# Minibinder variants against the interleukin-27 receptor subunit alpha

The target is a fibronectin type-III domain of human interleukin-27 receptor subunit alpha.

Target sequence: APRSVAVSSIAGSTELLVTWQPGPGEPLEHVVDWARDGDPLEKLNWVRLPPGNLSALLPGNFTVGVPYRITVTAVSASGLASASSVWGFREELAPL

Starting binder: LSPAVRARARAIAEEGRRRIEARYGPRSEFFFFSPYSLDDGTVYVILFFLVDGEPDKLLIEVPQ

Predicted starting complex, target first:
Amino acid sequence: APRSVAVSSIAGSTELLVTWQPGPGEPLEHVVDWARDGDPLEKLNWVRLPPGNLSALLPGNFTVGVPYRITVTAVSASGLASASSVWGFREELAPL
Amino acid sequence: LSPAVRARARAIAEEGRRRIEARYGPRSEFFFFSPYSLDDGTVYVILFFLVDGEPDKLLIEVPQ
């Protein structure tokens, strides 16, 4: 399963950055999916990342302070999957 | 997940794959499925696939 899944806000952006570390084994494709807390799962979004990528910039207009359920799934060439989930949210960041 | 729920989830994923193939045929490319447990104990299978290269998904609840 992916390790150390973290969610970061970006000053001046409505998007969220998700980062992780690979689990045991060879580099795998990853999928990041996300859904706003309180939304039906039918609204879940996902993106596919090539092998070797350990971050994803999630497109969208994330609402400050609202939790999102974020899942990173490692998918093998044979289709075996393992996942790690966190709750994350966008913070209002002060300009530098 | 219990072994019984895992078995039901796999059976539901197989049914979901059949539905995707029936609806989209060769336009679809199945990727993977994953079970999702909600805080209230409800379990879904989410099937992740592409239609004409675009991401799509199918959710099917796993009965208790």
């Amino acid at each position: 399963a992916p390790r150390s899944v973290a969610v970061s806000s970006i000053a001046g952006s409505t998007e969220l950055l998700v980062t992780w570390q690979p689990g045991p084994g060879e580099p795998l494709e990853h999928v990041v999916d996300w859904a706003r807390d309180g939304d039906p799962l039918e609204k879940l979004n996902w993106v596919r990342l090539p092998p070797g990528n350990l971050s994803a910039l999630l497109p969208g207009n994330f609402t400050v302070g609202v939790p999102y359920r974020i899942t990173v799934t490692a998918v093998s060439a044979s289709g075996l999957a393992s996942a790690s989930s966190v709750w994350g949210f966008r913070e209002e960041l002060a300009p530098l | 997940l219990s072994p019984a729920v895992r078995a039901r989830a796999r059976a539901i994923a197989e049914e979901g794959r059949r539905r995707i193939e029936a609806r989209y045929g060769p336009r679809s490319e199945f990727f993977f499925f994953s079970p999702y447990s909600l805080d209230d104990g409800t379990v879904y299978v989410i099937l992740f696939f592409l239609v004409d290269g675009e991401p799509d998904k199918l959710l099917i609840e796993v009965p208790q």

All structures and effects on binding described here are computed by a structure prediction model, not measured in a laboratory.

## Step 1: P55V

Binder P55, on strand 3, rests against target W46. Replacing it with valine is predicted to impair binding, so the starting design remains the incumbent. V55 still meets target W46, and small contact shifts elsewhere do not clearly explain the loss.

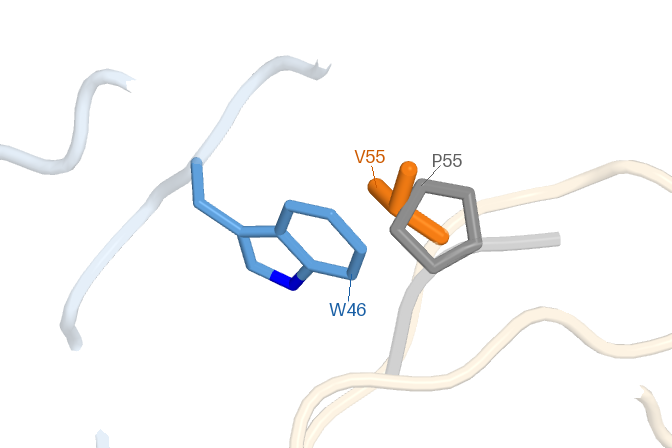
P55V beside target W46, with the old side chain gray, the new one orange and target residues blue. Each close-up shows one of several predicted models, with close polar atoms joined by dashes; the description keeps to bonds found in a majority of the models.

## Step 2: Y36Q and D56E

Binder Y36, on strand 1, hydrogen-bonds to target D33 and contacts L44; binder D56, on strand 3, makes a backbone hydrogen bond to target W46. The pair brings a predicted loss and is dropped. E56 preserves the backbone bond, whereas Q36 only grazes target D33, R69 and T71. Losing the tyrosine's contacts may be responsible, though neither mutation is tested alone.

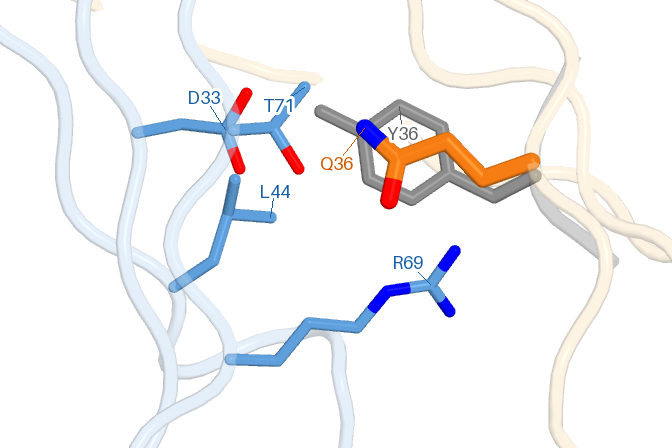
Y36Q with target D33, L44, R69 and T71.

## Step 3: L38W

Tryptophan replaces binder L38, which lies on strand 1 against target L41. The variant is expected to be a weaker binder than the incumbent. W38 still reaches target L41, but binder Y36 no longer packs against target D33, suggesting that the larger ring disturbs its neighbor.

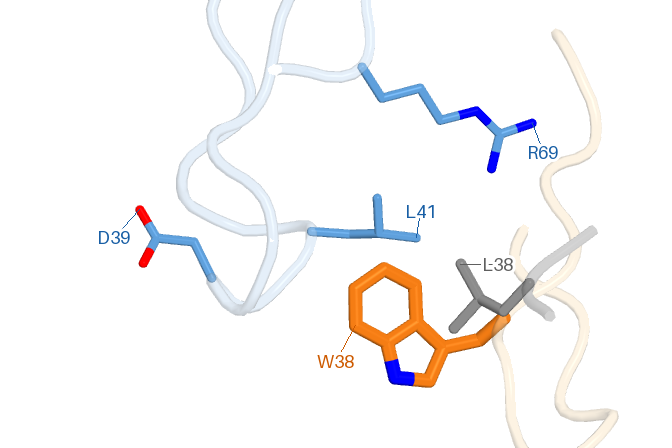
L38W with target D39, L41 and R69.

## Step 4: L59V

Binder L59, on strand 3, contacts target L41 and E42. Shortening it to valine gives a predicted gain and a new incumbent. V59 keeps both partners, while binder Y36 and K57 pick up target T71 and K43, respectively. Some packing elsewhere loosens, but the smaller side chain may let the sheet settle more favorably.

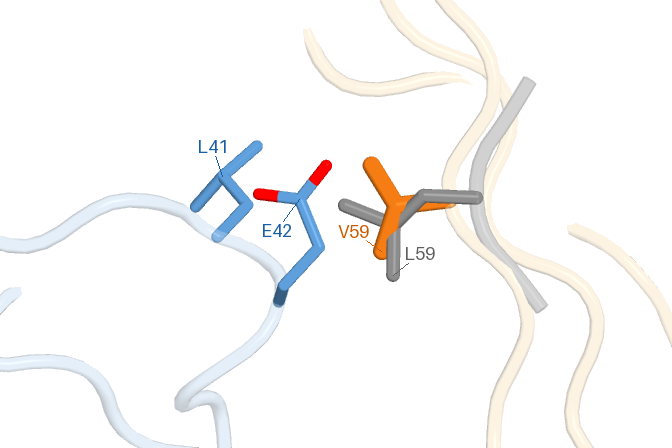
L59V with target L41 and E42.

## Step 5: L38M and P55R

Binder L38 now only brushes target L41 and R69, while binder P55 rests on target W46. Mutating both leaves predicted binding about the same, and neither is kept. M38 packs against target L41; R55 hydrogen-bonds to the backbone of target W46 and reaches V47. Lost contacts with target A81 and T71 may offset these additions.

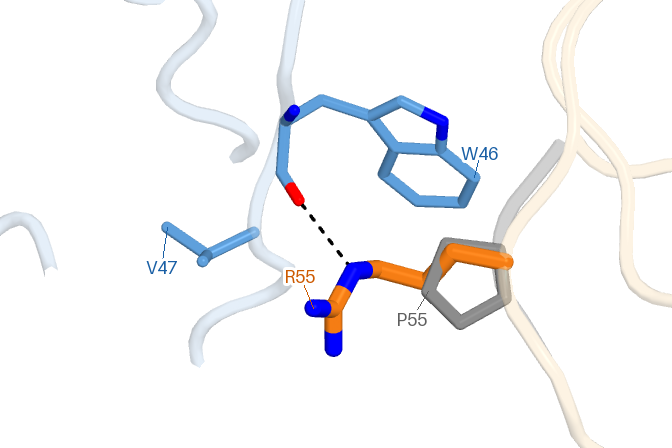
P55R with target W46 and V47.

## Step 6: F31I

Binder F31, on strand 1, sits among target V31, W46, R48 and V75. With isoleucine there, the design is less likely to bind, by the model, and the incumbent stands. I31 makes only glancing contacts, and binder Y36 loses its hydrogen bond to target D33. In this background, the smaller side chain probably leaves the patch underfilled.

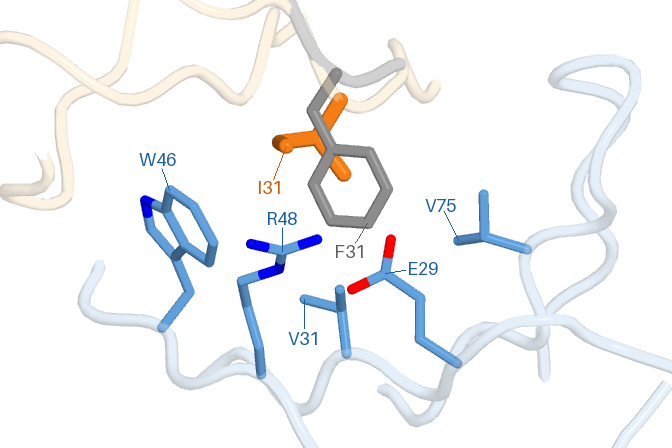
F31I with target E29, V31, W46, R48 and V75.

## Step 7: S34R and P55R

Binder S34, on strand 1, has no stable target contact, and binder P55 touches target W46. Arginine at both positions is predicted to improve binding, and this variant becomes the incumbent. R34 forms a salt bridge with target D33, which binder Y36 releases, and hydrogen-bonds to target T71. R55 again bonds to the target W46 backbone. Step 5 hints that the new charge pair matters more, but S34R is not isolated.

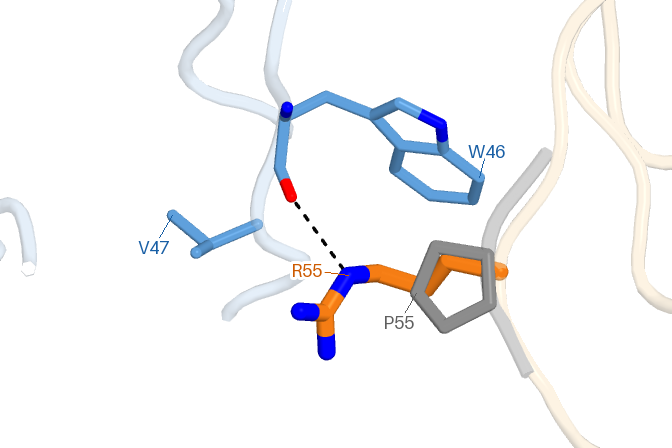
P55R beside target W46 and V47.

## Step 8: F31I and Y36Q

Binder F31 covers target V31, W46, R48 and V75, while binder Y36 now leans on target L41 and L44. The result is a slight predicted gain, and both mutations are carried forward. I31 contacts target R48, Q36 contacts target L41 and R69, and binder I46 gains target L44. Both mutations appear in earlier losses; perhaps they are tolerated here because binder R34 now holds target D33.

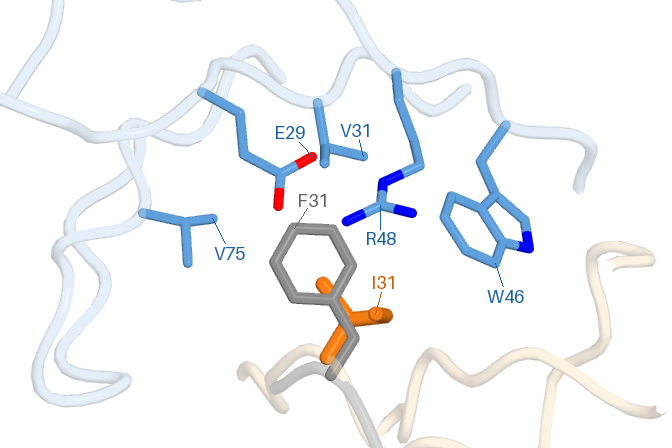
F31I amid target E29, V31, W46, R48 and V75.

## Step 9: G16A and L38D

Binder G16, in the helix, makes no lasting target contact; binder L38 touches target L41. The double mutant is expected to be a weaker binder and is set aside. Neither new residue engages the target, and binder D39 comes close to the like-charged target D37. Lost hydrophobic packing and repulsion are plausible causes, although an effect of A16 cannot be excluded.

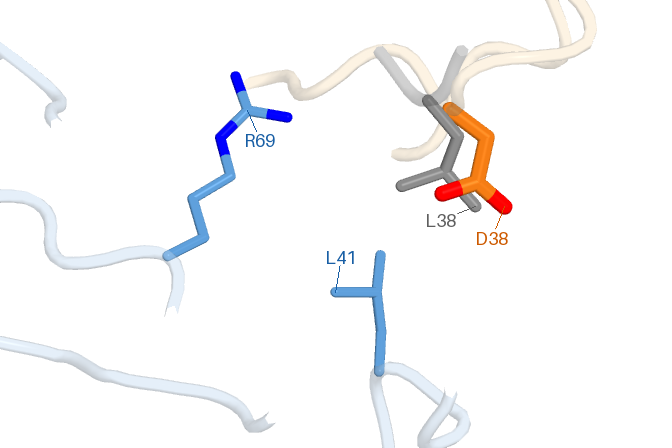
L38D with target L41 and R69.

## Step 10: R55Y and K57R

On strand 3, binder R55 hydrogen-bonds to the target backbone at W46, and binder K57 does so at target E42 and L44. These mutations are predicted to impair binding, so the incumbent stays. Y55 bonds to the target R48 backbone instead, while R57 keeps target L44 but loses E42 and K43. Lysine may fit this helix end better than the broader arginine, though either mutation could contribute.

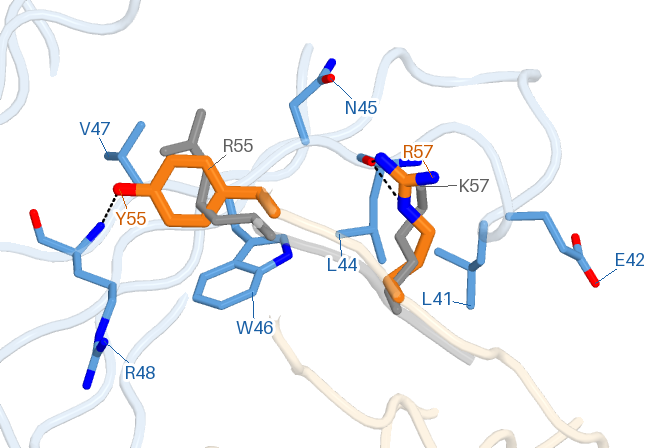
R55Y and K57R with target L41, E42 and L44 through R48.

## Step 11: I31W and K57Y

Binder I31 touches target R48, and binder K57 lies along target E42, K43 and L44. Aromatic residues at both positions produce a large predicted loss and are discarded. W31 hydrogen-bonds to target E29, and Y57 to the target backbone from L41 to K43. However, binder D56 loses its backbone bond to target W46, and binder R34 its bond to target T71. The added bulk may push the sheet out of position.

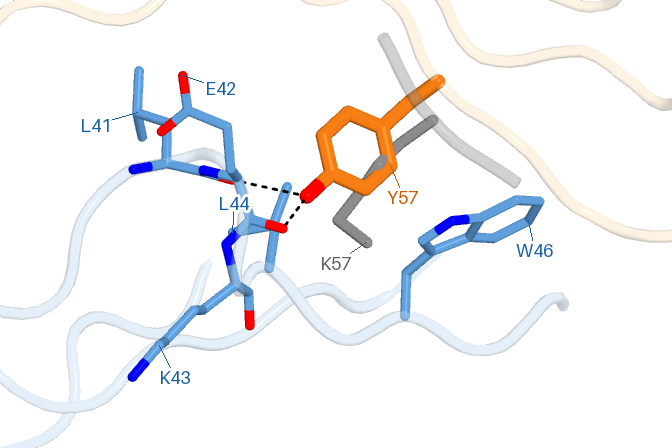
K57Y with target L41, E42, K43, L44 and W46.

## Step 12: F49Y and D56N

Binder F49, on strand 2, skims target W46, to which binder D56 makes a backbone hydrogen bond. Predicted binding is essentially unchanged, and the incumbent is retained. Y49 remains peripheral and N56 keeps the bond, consistent with a main-chain interaction that needs no negative charge.

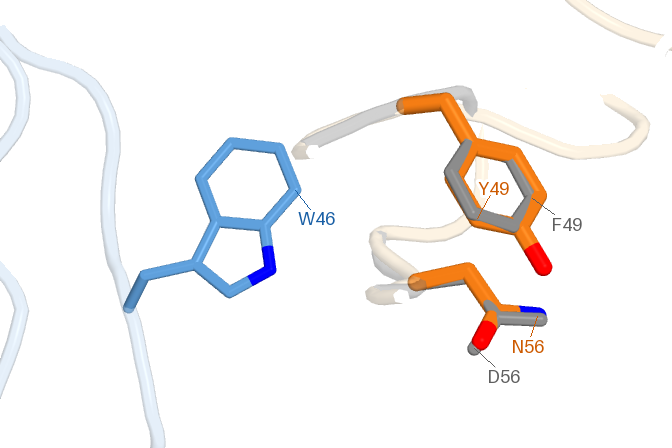
F49Y and D56N with target W46.

## Step 13: L50Y

Binder L50, on strand 2, lightly touches target W46 and R48. A tyrosine there is about as likely to bind, by the model, and is not adopted. Y50 packs more fully against both target residues, so extra contact at this edge apparently adds little.

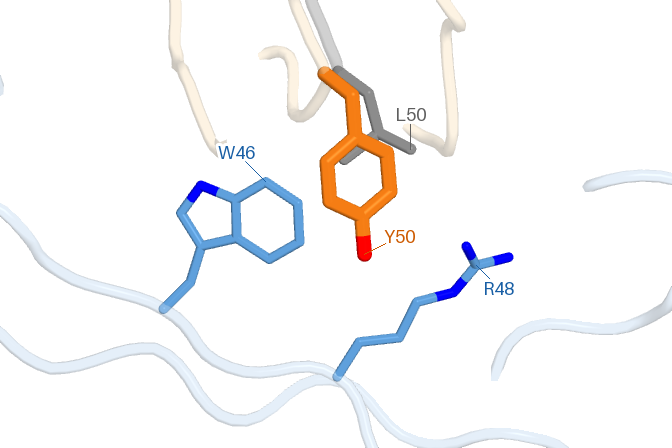
L50Y with target W46 and R48.

## Step 14: Q36F and R55I

Binder Q36 contacts target L41 and R69; binder R55 engages target W46 and V47. A predicted loss follows, leaving the incumbent in place. F36 keeps the same partners, but I55 gives up target V47 and the hydrogen bond to the W46 backbone. Isoleucine's side chain cannot donate that bond, which may account for part of the loss.

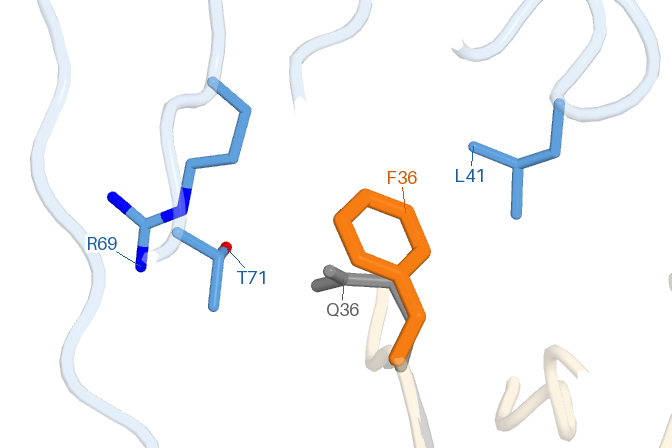
Q36F with target L41, R69 and T71.

## Step 15: R34P and R55I

Binder R34 pairs with target D33 and T71, and binder R55 with target W46 and V47. Replacing both is expected to give a far weaker binder, and the variant is rejected. The model cannot place it reliably, so its contacts are unknown. Proline cannot form the salt bridge and may distort strand 1, plausibly compounding any cost of R55I.

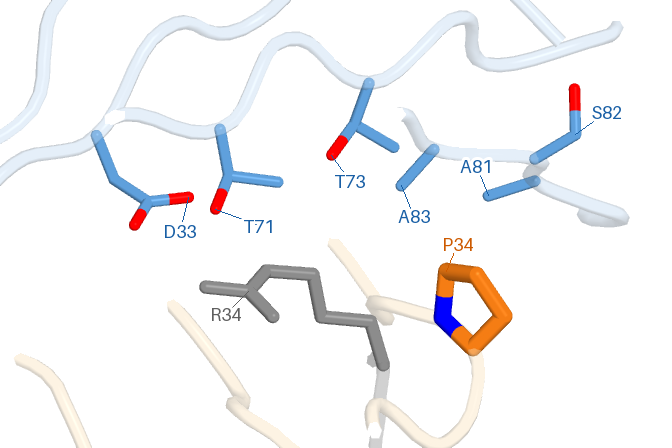
R34P with target D33, T71, T73 and A81 through A83.

## Step 16: Y44W and L50D

On strand 2, binder Y44 rests against target L41, and binder L50 grazes target W46 and R48. The pair yields no clear predicted gain or loss and is not kept. W44 retains target L41, and D50 forms a salt bridge with target R48. Reduced packing at target E42 and K43, and the approach of binder D39 to target D37, may cancel any benefit.

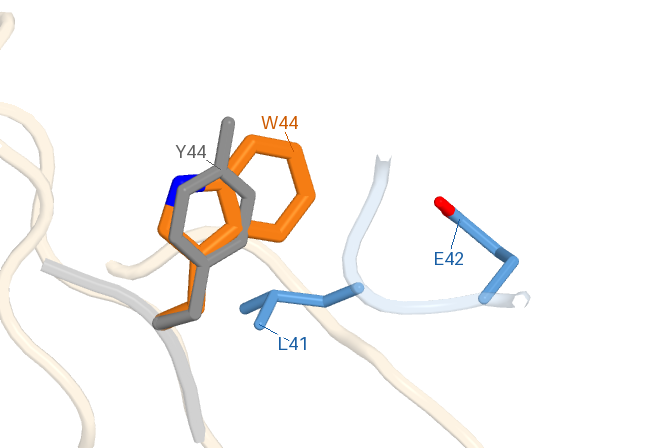
Y44W with target L41 and E42.

## The final design and what the predictions favor

The best design is the incumbent from step 8, carrying F31I, S34R, Y36Q, P55R and L59V. It is expected to be a far stronger binder than the start, and its interface is modelled with confidence.

Final binder: LSPAVRARARAIAEEGRRRIEARYGPRSEFIFFRPQSLDDGTVYVILFFLVDGERDKLVIEVPQ

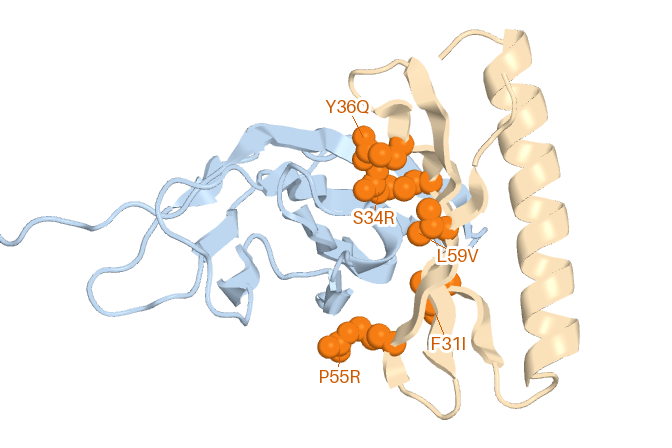
The final complex, with the target pale blue, the binder pale orange and side chains that differ from the start as orange spheres.

The predictions favor a binder sheet with a hydrophobic face and well-placed polar anchors. Binder F32 covers target V31, T73, V75 and A81, and binder F48 covers target D33, L44 and W46, although neither position is varied. Binder L38, Y44, I46 and V59 meet the patch around target L41 and L44, with valine preferred over leucine at 59.

The favored anchors are long, basic side chains: binder R34 for target D33 and T71, and binder R55 and K57 for the target backbone. Binder position 56 supplies a backbone bond and accepts aspartate or asparagine. Isoleucine at binder 31 and glutamine at 36 are slightly favored as a pair once both arginines are present.

The predictions argue against tryptophan at binder 38. Less certainly, because they occur in paired mutations, they also disfavor aspartate at 38, proline at 34, isoleucine at 55 and bulkier residues in place of K57. Extra contacts, as at binder 50, appear to matter less than keeping the anchors intact.